# A minibinder against a guanylate cyclase domain

The target is a guanylate cyclase domain-containing protein from Actinomycetota, possibly a single domain of a longer chain.

Target sequence: MIWFSGAAEGLRGAVALMEEMQRAHADGSFPLSVRMGLHHGSAVARGDDLVGQTVNVAARVADLAGPGELLVSDDVVDACADDELSAGLRSVGPVNVRGVQSPVWLRRLDG

Starting design, 68 residues: HPKSFREKLAEAMEKLKTSSALSEKQKRKTEQILEKVKSILEKNEGKDNAPVPYISDFLDDLLEILNQ

Here is the predicted structure of the unmutated complex.
Amino acid sequence: MIWFSGAAEGLRGAVALMEEMQRAHADGSFPLSVRMGLHHGSAVARGDDLVGQTVNVAARVADLAGPGELLVSDDVVDACADDELSAGLRSVGPVNVRGVQSPVWLRRLDG
Amino acid sequence: HPKSFREKLAEAMEKLKTSSALSEKQKRKTEQILEKVKSILEKNEGKDNAPVPYISDFLDDLLEILNQ
């Protein structure tokens, strides 16, 4: 589990990392096509892991992503307050996560 | 207990140094990527209200390759 200190930093960092991994996979220098999910909420690092419902939502979002895809919850976009940073994200609709009462609305990074 | 992401990351970085399954170009690039992941984890330890990226199967798949 990777996390960032703020929503804008997190979105920028996740996009940059995904783009680097995709370029490296395409040129054969990285052996994997990675899937990634990004969600925003309260989470605390405890030794080896993050704790809380935010972690479970982020994991579910990543599991929905295909290889080389980045999915981002609306929670991240709403916290960023930066239209330029989120401009490359296309809505792909809601998902339900066990233990979460409201649906989580997702966007995908346009390839 | 299952290995944590940090434990898997540390194991992958160690095994990468001596892997015969990857070319030298792949080792250099993979190390650069893993170092960035490590830096992100260290920089943000103990923070609240942060986005939580999740990379499914990345380190398990990498370790499977490195253990060949």

The structures described here are computer models, and each effect on binding is likewise calculated, not measured.

The binder has three helices and one strand. The strand, residues 50 to 56, makes backbone hydrogen bonds with two stretches of the target, at I2 and F4 and at R35, G37 and H39. The binder's second helix lies alongside it, with I33 against the target's M21 and F30, V37 and I40 around the target's I2, and K29 and K36 forming salt bridges to the target's E20. Beyond the strand, binder F58 sits among the target's M21, F30, L32 and V34.

All substitutions are in the binder. Each mutant is built from and compared with the reference, the best design so far, which is initially the starting design.

## 1. N49L

N49L leaves predicted binding about the same, so the reference stays. In the loop before the strand, the asparagine only grazes the target's S5, G41 and S42. Leucine reaches the target's W3 and F4, reasonable partners for an aliphatic side chain, yet the added contact brings no clear benefit.

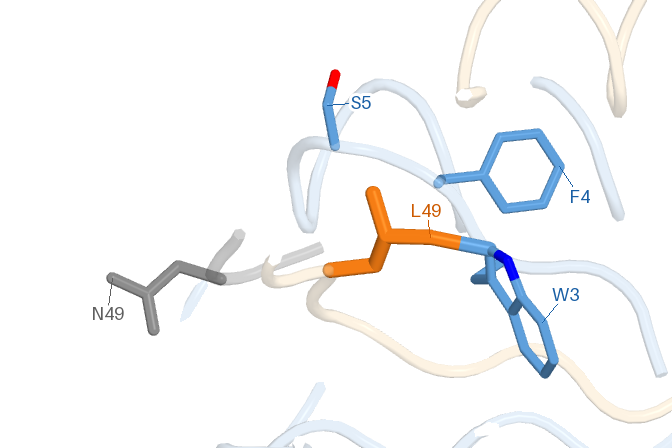
N49L beside target W3, F4 and S5, with the old binder laid onto the new pose, the old side chain gray, the new one orange and target residues blue. Here and below, any dashes link polar atoms that lie close in one sampled model; the discussion ignores those that don't recur across predictions.

## 2. F5N and T30P

Together, F5N and T30P give a large predicted loss and are discarded. Binder F5 originally rests on the target's M1 and I2, and T30 on the target's F30. The mutant cannot be placed reliably, so its contacts are unknown. Removing an aromatic ring and putting proline inside a helix are both plausible causes.

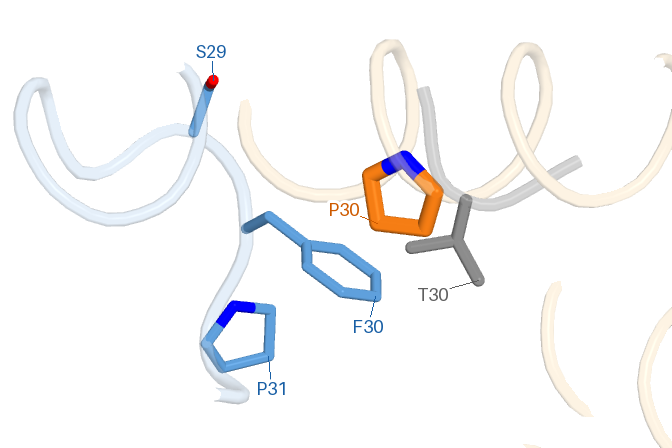
T30P with target S29, F30 and P31.

## 3. K25R and P53L

With K25R and P53L, the binder is predicted to bind more tightly, and this mutant becomes the reference. In the second helix, arginine keeps the lysine's contact with target S29 and adds a salt bridge and a hydrogen bond to target D27, the latter through its backbone. In the strand, leucine gives up the proline's contact with target W3 but reaches A14 and M36 while retaining I2, F4 and L38. Both changes make chemical sense, one pairing charges and the other filling a hydrophobic site, but their contributions cannot be separated.

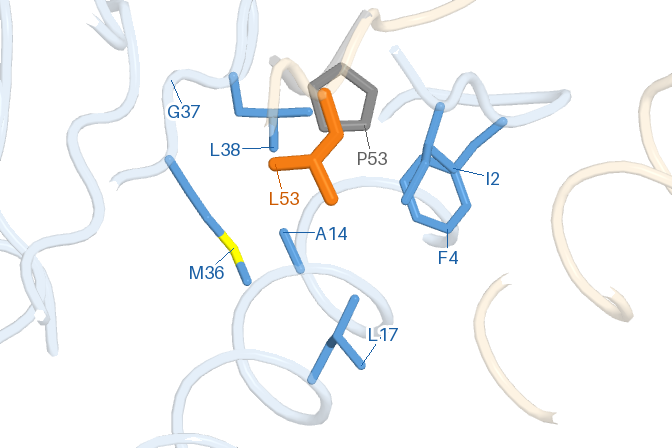
P53L among target I2, F4, A14, M36 and L38.

## 4. D48F and I55L

Combining D48F with I55L makes little predicted difference, and neither is kept. Loop position 48 hardly engages the target with either side chain. In the strand, leucine holds the target's V34 and M36 but loses I2, while neighboring binder S56 gains target A62. The site appears to tolerate either isomer.

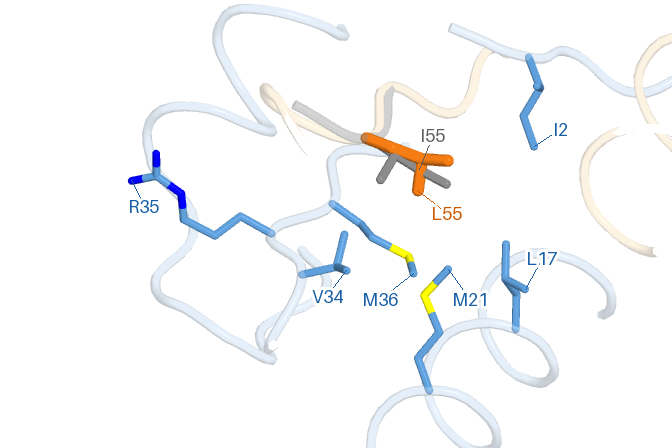
I55L with target I2, V34 and M36.

## 5. S4N and Y54F

The S4N and Y54F mutant is predicted to bind about as well as the reference, which stands. Binder S4 gives up a hydrogen bond to target D48. The tyrosine lies against the target's M1, A58, A59 and A62 and pairs with the G37 backbone, whereas phenylalanine shows only faint contact. These losses do not explain the unchanged outcome.

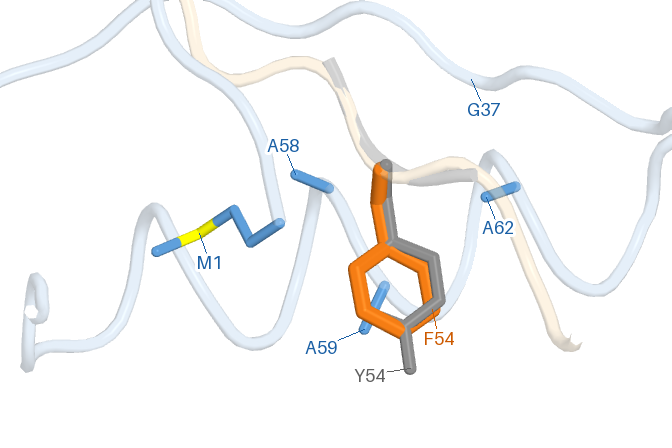
Y54F with target M1, G37, A58, A59 and A62.

## 6. P51G

Predicted binding is essentially unchanged by P51G, and proline stays. It hydrogen-bonds to the backbone of target F4 and touches F4, G6, A7 and H40, while glycine only skims the area. Since removing the ring costs so little, proline may be gaining little from this site.

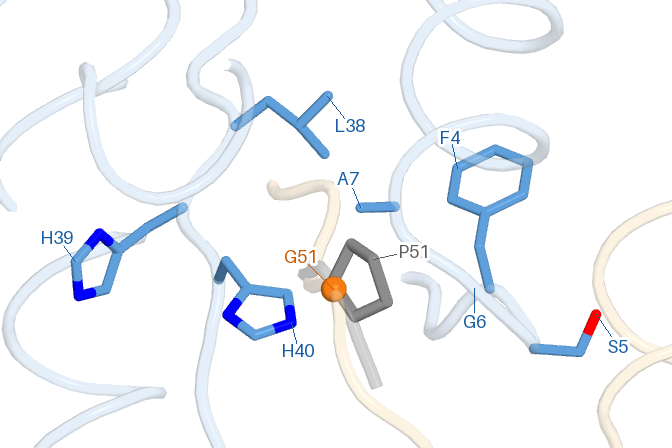
P51G near target F4, G6, A7 and H40.

## 7. I40M

I40M is a predicted loss and is dropped. In the second helix, methionine keeps the isoleucine's contacts with target I2 and F4 and extends to G13 and L17. Binder D48 also gains a backbone bond to target A43, but binder F5, K36 and N44 lose packing against target I2, E20 and F4, respectively. The longer chain may unsettle its neighbors.

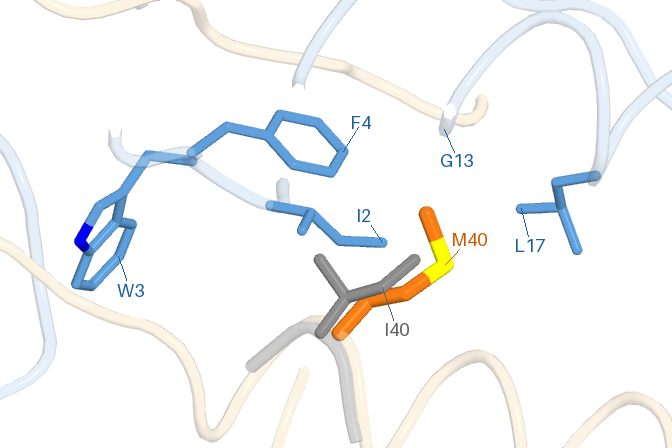
I40M with target I2, F4, G13 and L17.

## 8. V37P

The V37P mutant is predicted to bind more weakly, so valine remains. Valine sits against the target's I2 and L17, which proline scarcely reaches. Binder K36 shifts its packing from target E20 to L17, and I55 loses target V34. Proline lacks the amide hydrogen a helix needs, so it probably distorts this one.

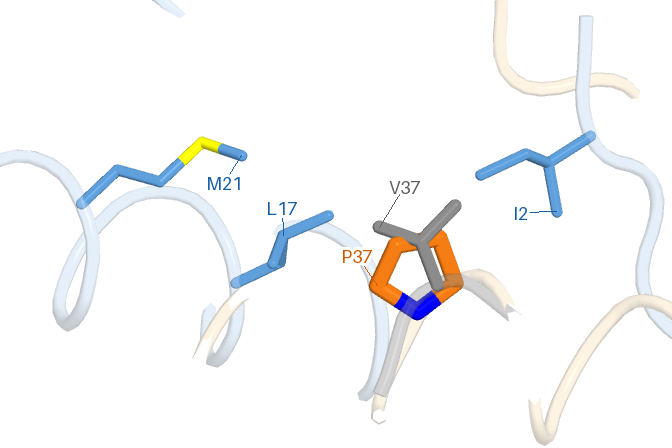
V37P with target I2, L17 and M21.

## 9. I40T

I40T produces a predicted loss, leaving the reference in place. Threonine still touches target I2 and F4, but it is smaller and puts a hydroxyl against hydrophobic partners. As with methionine, binder F5 loses target I2. The two results suggest that this site needs isoleucine's shape as well as its nonpolar character.

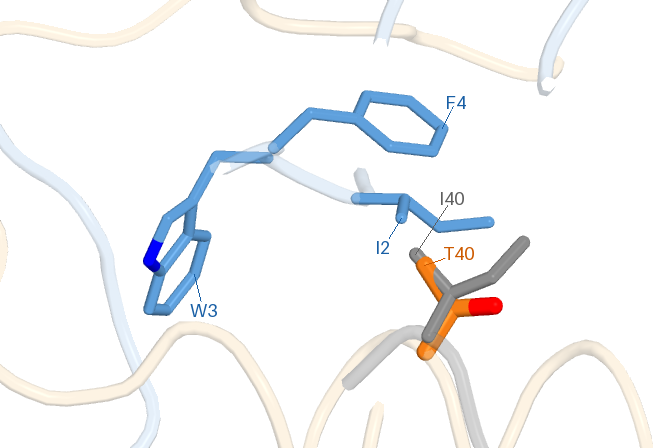
I40T with target I2, W3 and F4.

## 10. E45G and F58I

Pairing E45G with F58I weakens predicted binding, and both are set aside. Loop position 45 is only marginally near target W3, before and after. At 58, isoleucine retains the target's M21 and V34 but misses F30 and L32. Losing the ring's reach is the likelier cause, although a more flexible glycine loop could contribute.

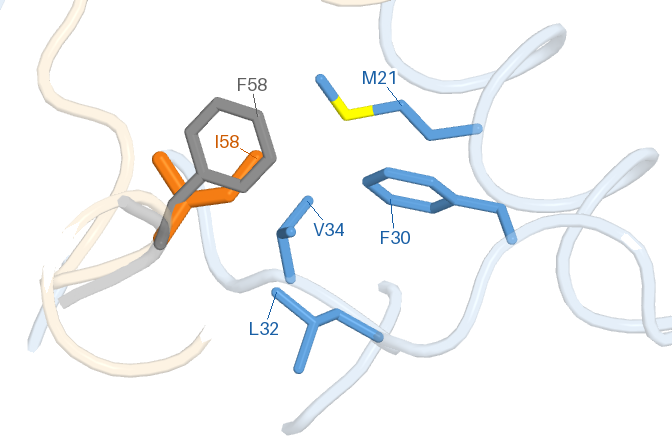
F58I among target M21, F30, L32 and V34.

## 11. F5L and Q26E

F5L with Q26E brings a large predicted loss, and the reference is retained. In the first helix, leucine still contacts target I2 and adds M1. Glutamate at 26 stays against target S29 but loses the hydrogen bond to the G28 backbone, which its charged side chain cannot donate. It also brings negative charge near target D27, and binder I55 loses target V34. The glutamate is a plausible culprit, but both mutants that replace F5 fare badly, so neither substitution is cleared.

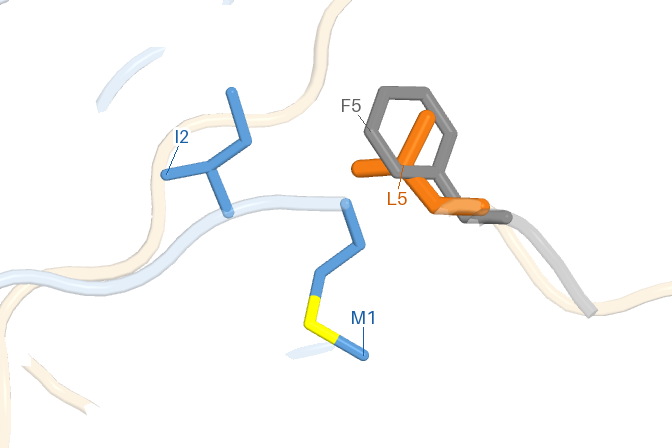
F5L against target M1 and I2.

## 12. L22M and A50E

No clear predicted change follows from L22M and A50E, so they are not carried forward. Methionine takes over the leucine's loop contact with target P31. Position 50, previously in slight contact, gains a hydrogen bond from its backbone to target H40. Binder N44 and K47 gain bonds to target S5 and W3, while P51 loses its F4 backbone bond and its G6 and A7 contacts. These rearrangements may cancel.

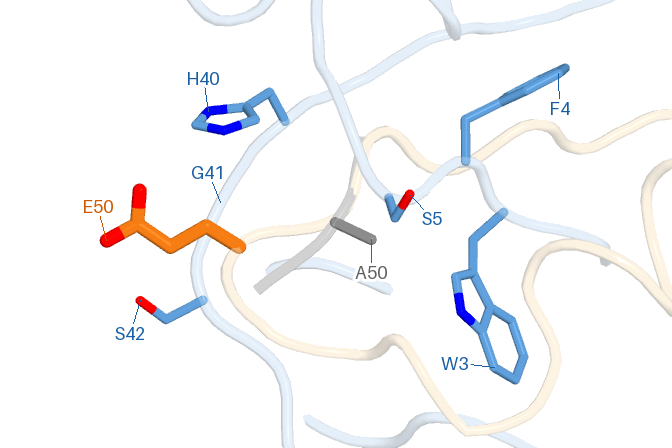
A50E near target F4, S5, H40 and G41.

## 13. P51D

P51D is neutral for predicted binding, and the reference holds. Aspartate keeps the backbone bond to target F4, loses packing against that residue, and adds hydrogen bonds to target H40 and the A7 backbone. Those bonds may only repay the cost of taking a carboxylate out of water.

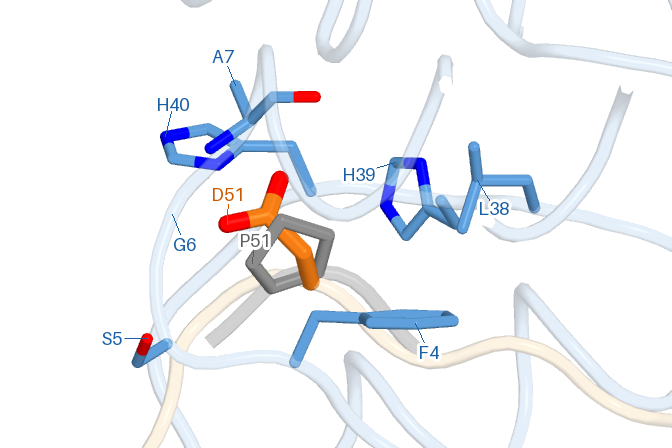
P51D with target F4, A7 and H40.

## 14. E45K

Reversing the charge with E45K has no appreciable predicted effect and is not adopted. The glutamate merely brushes target W3, whereas lysine forms a salt bridge with target D48. Ion pairs at an interface's edge often contribute little because water competes for both partners, which may apply here.

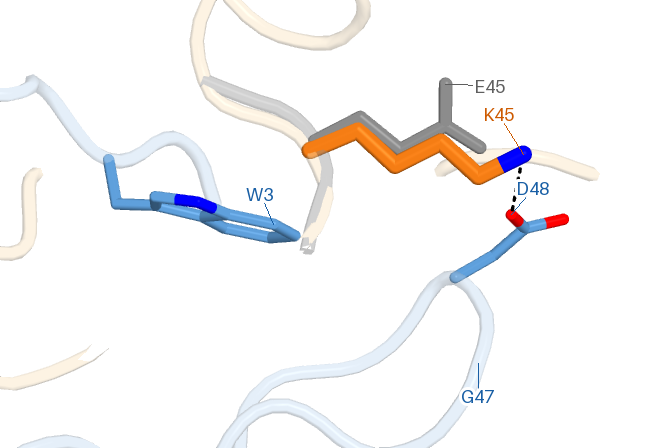
E45K with target W3, G47 and D48.

## 15. I40M and D48F

I40M combined with D48F is predicted to bind more weakly and is discarded. Methionine again extends to target G13 and L17, and binder F48 gains a backbone bond to target A43 and contact with V44. Meanwhile, binder F5 and Y54 lose target I2 and M1, and K29 loses its salt bridge to target E20. I40M is unfavorable alone, so it probably accounts for the loss.

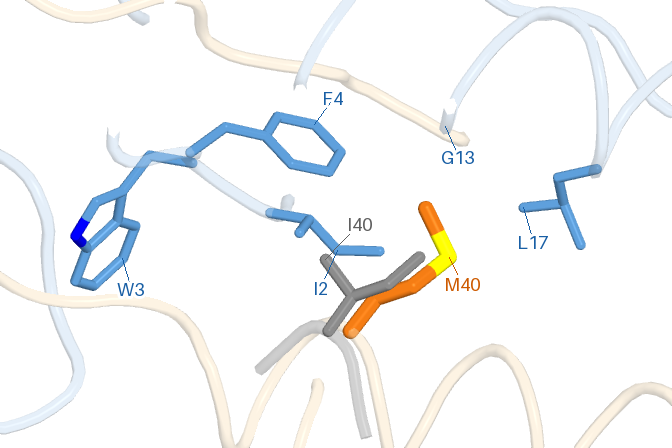
I40M beside target I2, F4, G13 and L17.

## 16. A50M and F58L

A predicted loss follows A50M and F58L, and neither is retained. Methionine at 50 engages the target no more firmly than alanine. Of the phenylalanine's partners, leucine at 58 keeps only target V34, and a new salt bridge from binder D57 to target R35 does not compensate. Both aliphatic replacements at 58 thus accompany a loss, which points to the ring, though neither is tested alone.

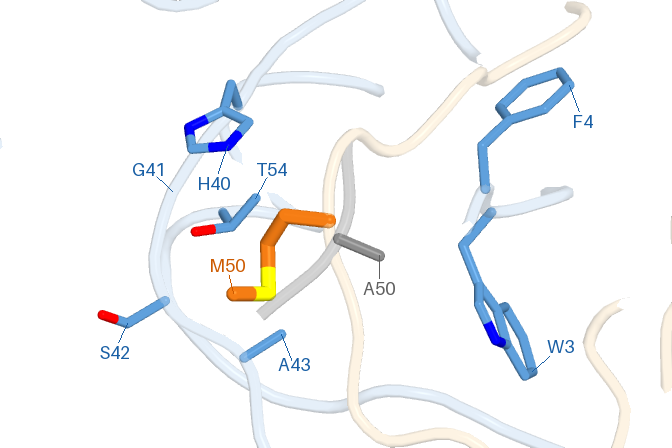
A50M near target F4, H40, G41, A43 and T54.

## 17. N49P

N49P gives a predicted gain and becomes the new reference. The asparagine's hydrogen bond to target S42, present in the outgoing reference, is traded for nonpolar contact with the target's W3, A43 and L50. Nearby, binder N44, K47 and A50 gain hydrogen bonds to target S5, W3 and F4, respectively. Leucine also reaches W3 without helping, so the benefit probably comes from proline's particular fit or from its holding the loop in a shape suited to pairing.

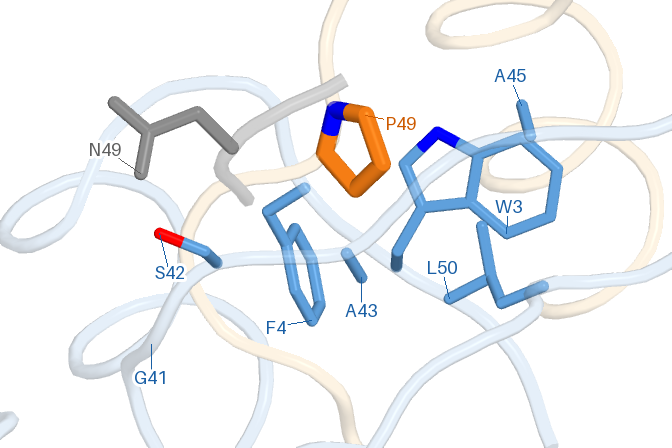
N49P with target W3, S42, A43 and L50.

## 18. P51V

The P51V mutant is predicted to bind more tightly and takes over as the reference. Valine keeps the backbone bond to target F4 and the contacts with F4, A7, L38 and H40, giving up G6 but reaching G10, H39 and V76. Binder A50 gains a bond to target H40, although K43 loses a salt bridge to target E9. A branched, strand-favoring side chain seems to fill this site better than proline. Glycine and aspartate, tested before N49P, offer no comparable nonpolar bulk.

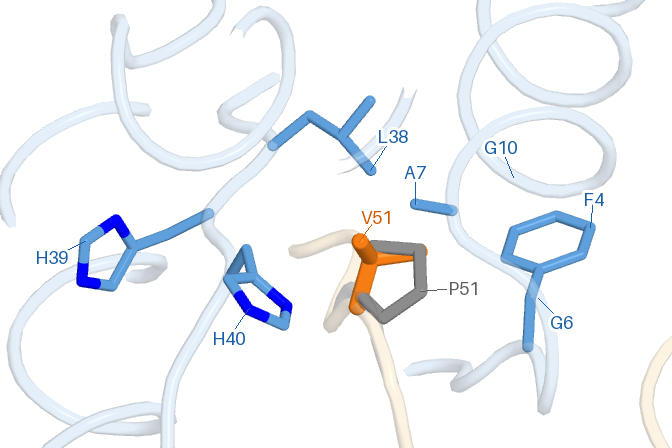
P51V among target F4, A7, G10, L38, H39 and H40.

## 19. L22V and A50S

L22V together with A50S lowers predicted affinity, so the reference stays. Valine at 22 loses the hold on target P31 that both leucine and methionine manage. Serine at 50 adds hydrogen bonds to target G41 and H40, but neighboring binder V51 loses packing with target F4, G10 and H39. Either the shortened side chain or the shifted strand could be responsible.

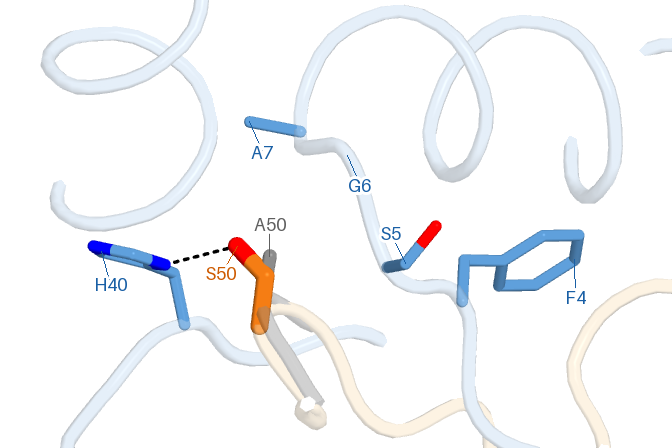
A50S with target F4, S5, G6 and H40.

## The resulting design

The best design is mutant 18, carrying K25R, N49P, P51V and P53L. It shows a large predicted gain over the start, and its interface is modelled with confidence.

Final sequence: HPKSFREKLAEAMEKLKTSSALSERQKRKTEQILEKVKSILEKNEGKDPAVVLYISDFLDDLLEILNQ

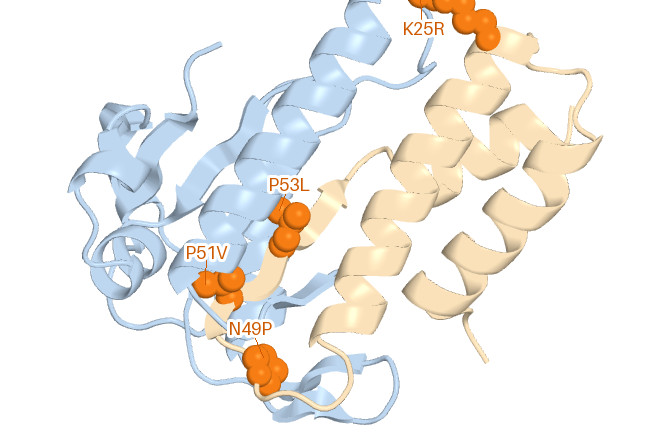
The whole final complex, with the target pale blue, the binder pale orange and the side chains that differ from the start as orange spheres.

## What this target wants from a binder

The predictions favor a strand that pairs with the target's backbone at I2 and F4 and from R35 to H39, entered through a proline at binder position 49. Along it, they favor valine at 51, reaching target A7, G10 and V76, and leucine at 53, reaching target A14, M36 and L38. The latter is tested only alongside arginine at 25, which pairs with target D27.

Around the strand, the models prefer valine at binder position 37 and isoleucine at 40, over the target's I2, L17 and F4. Paired substitutions also argue, less firmly, for keeping phenylalanine at 58 against target M21, F30 and V34, phenylalanine at 5, a hydrogen-bond donor at 26 for the target's G28 backbone, and a side chain at 22 long enough to reach target P31.

The predictions discourage proline within the second helix and either a longer or a smaller, polar residue at 40. Extra polar contacts at 45, 50 and 51 bring no predicted gain in the mutants tried, so close nonpolar fit along a well-paired strand looks the better route.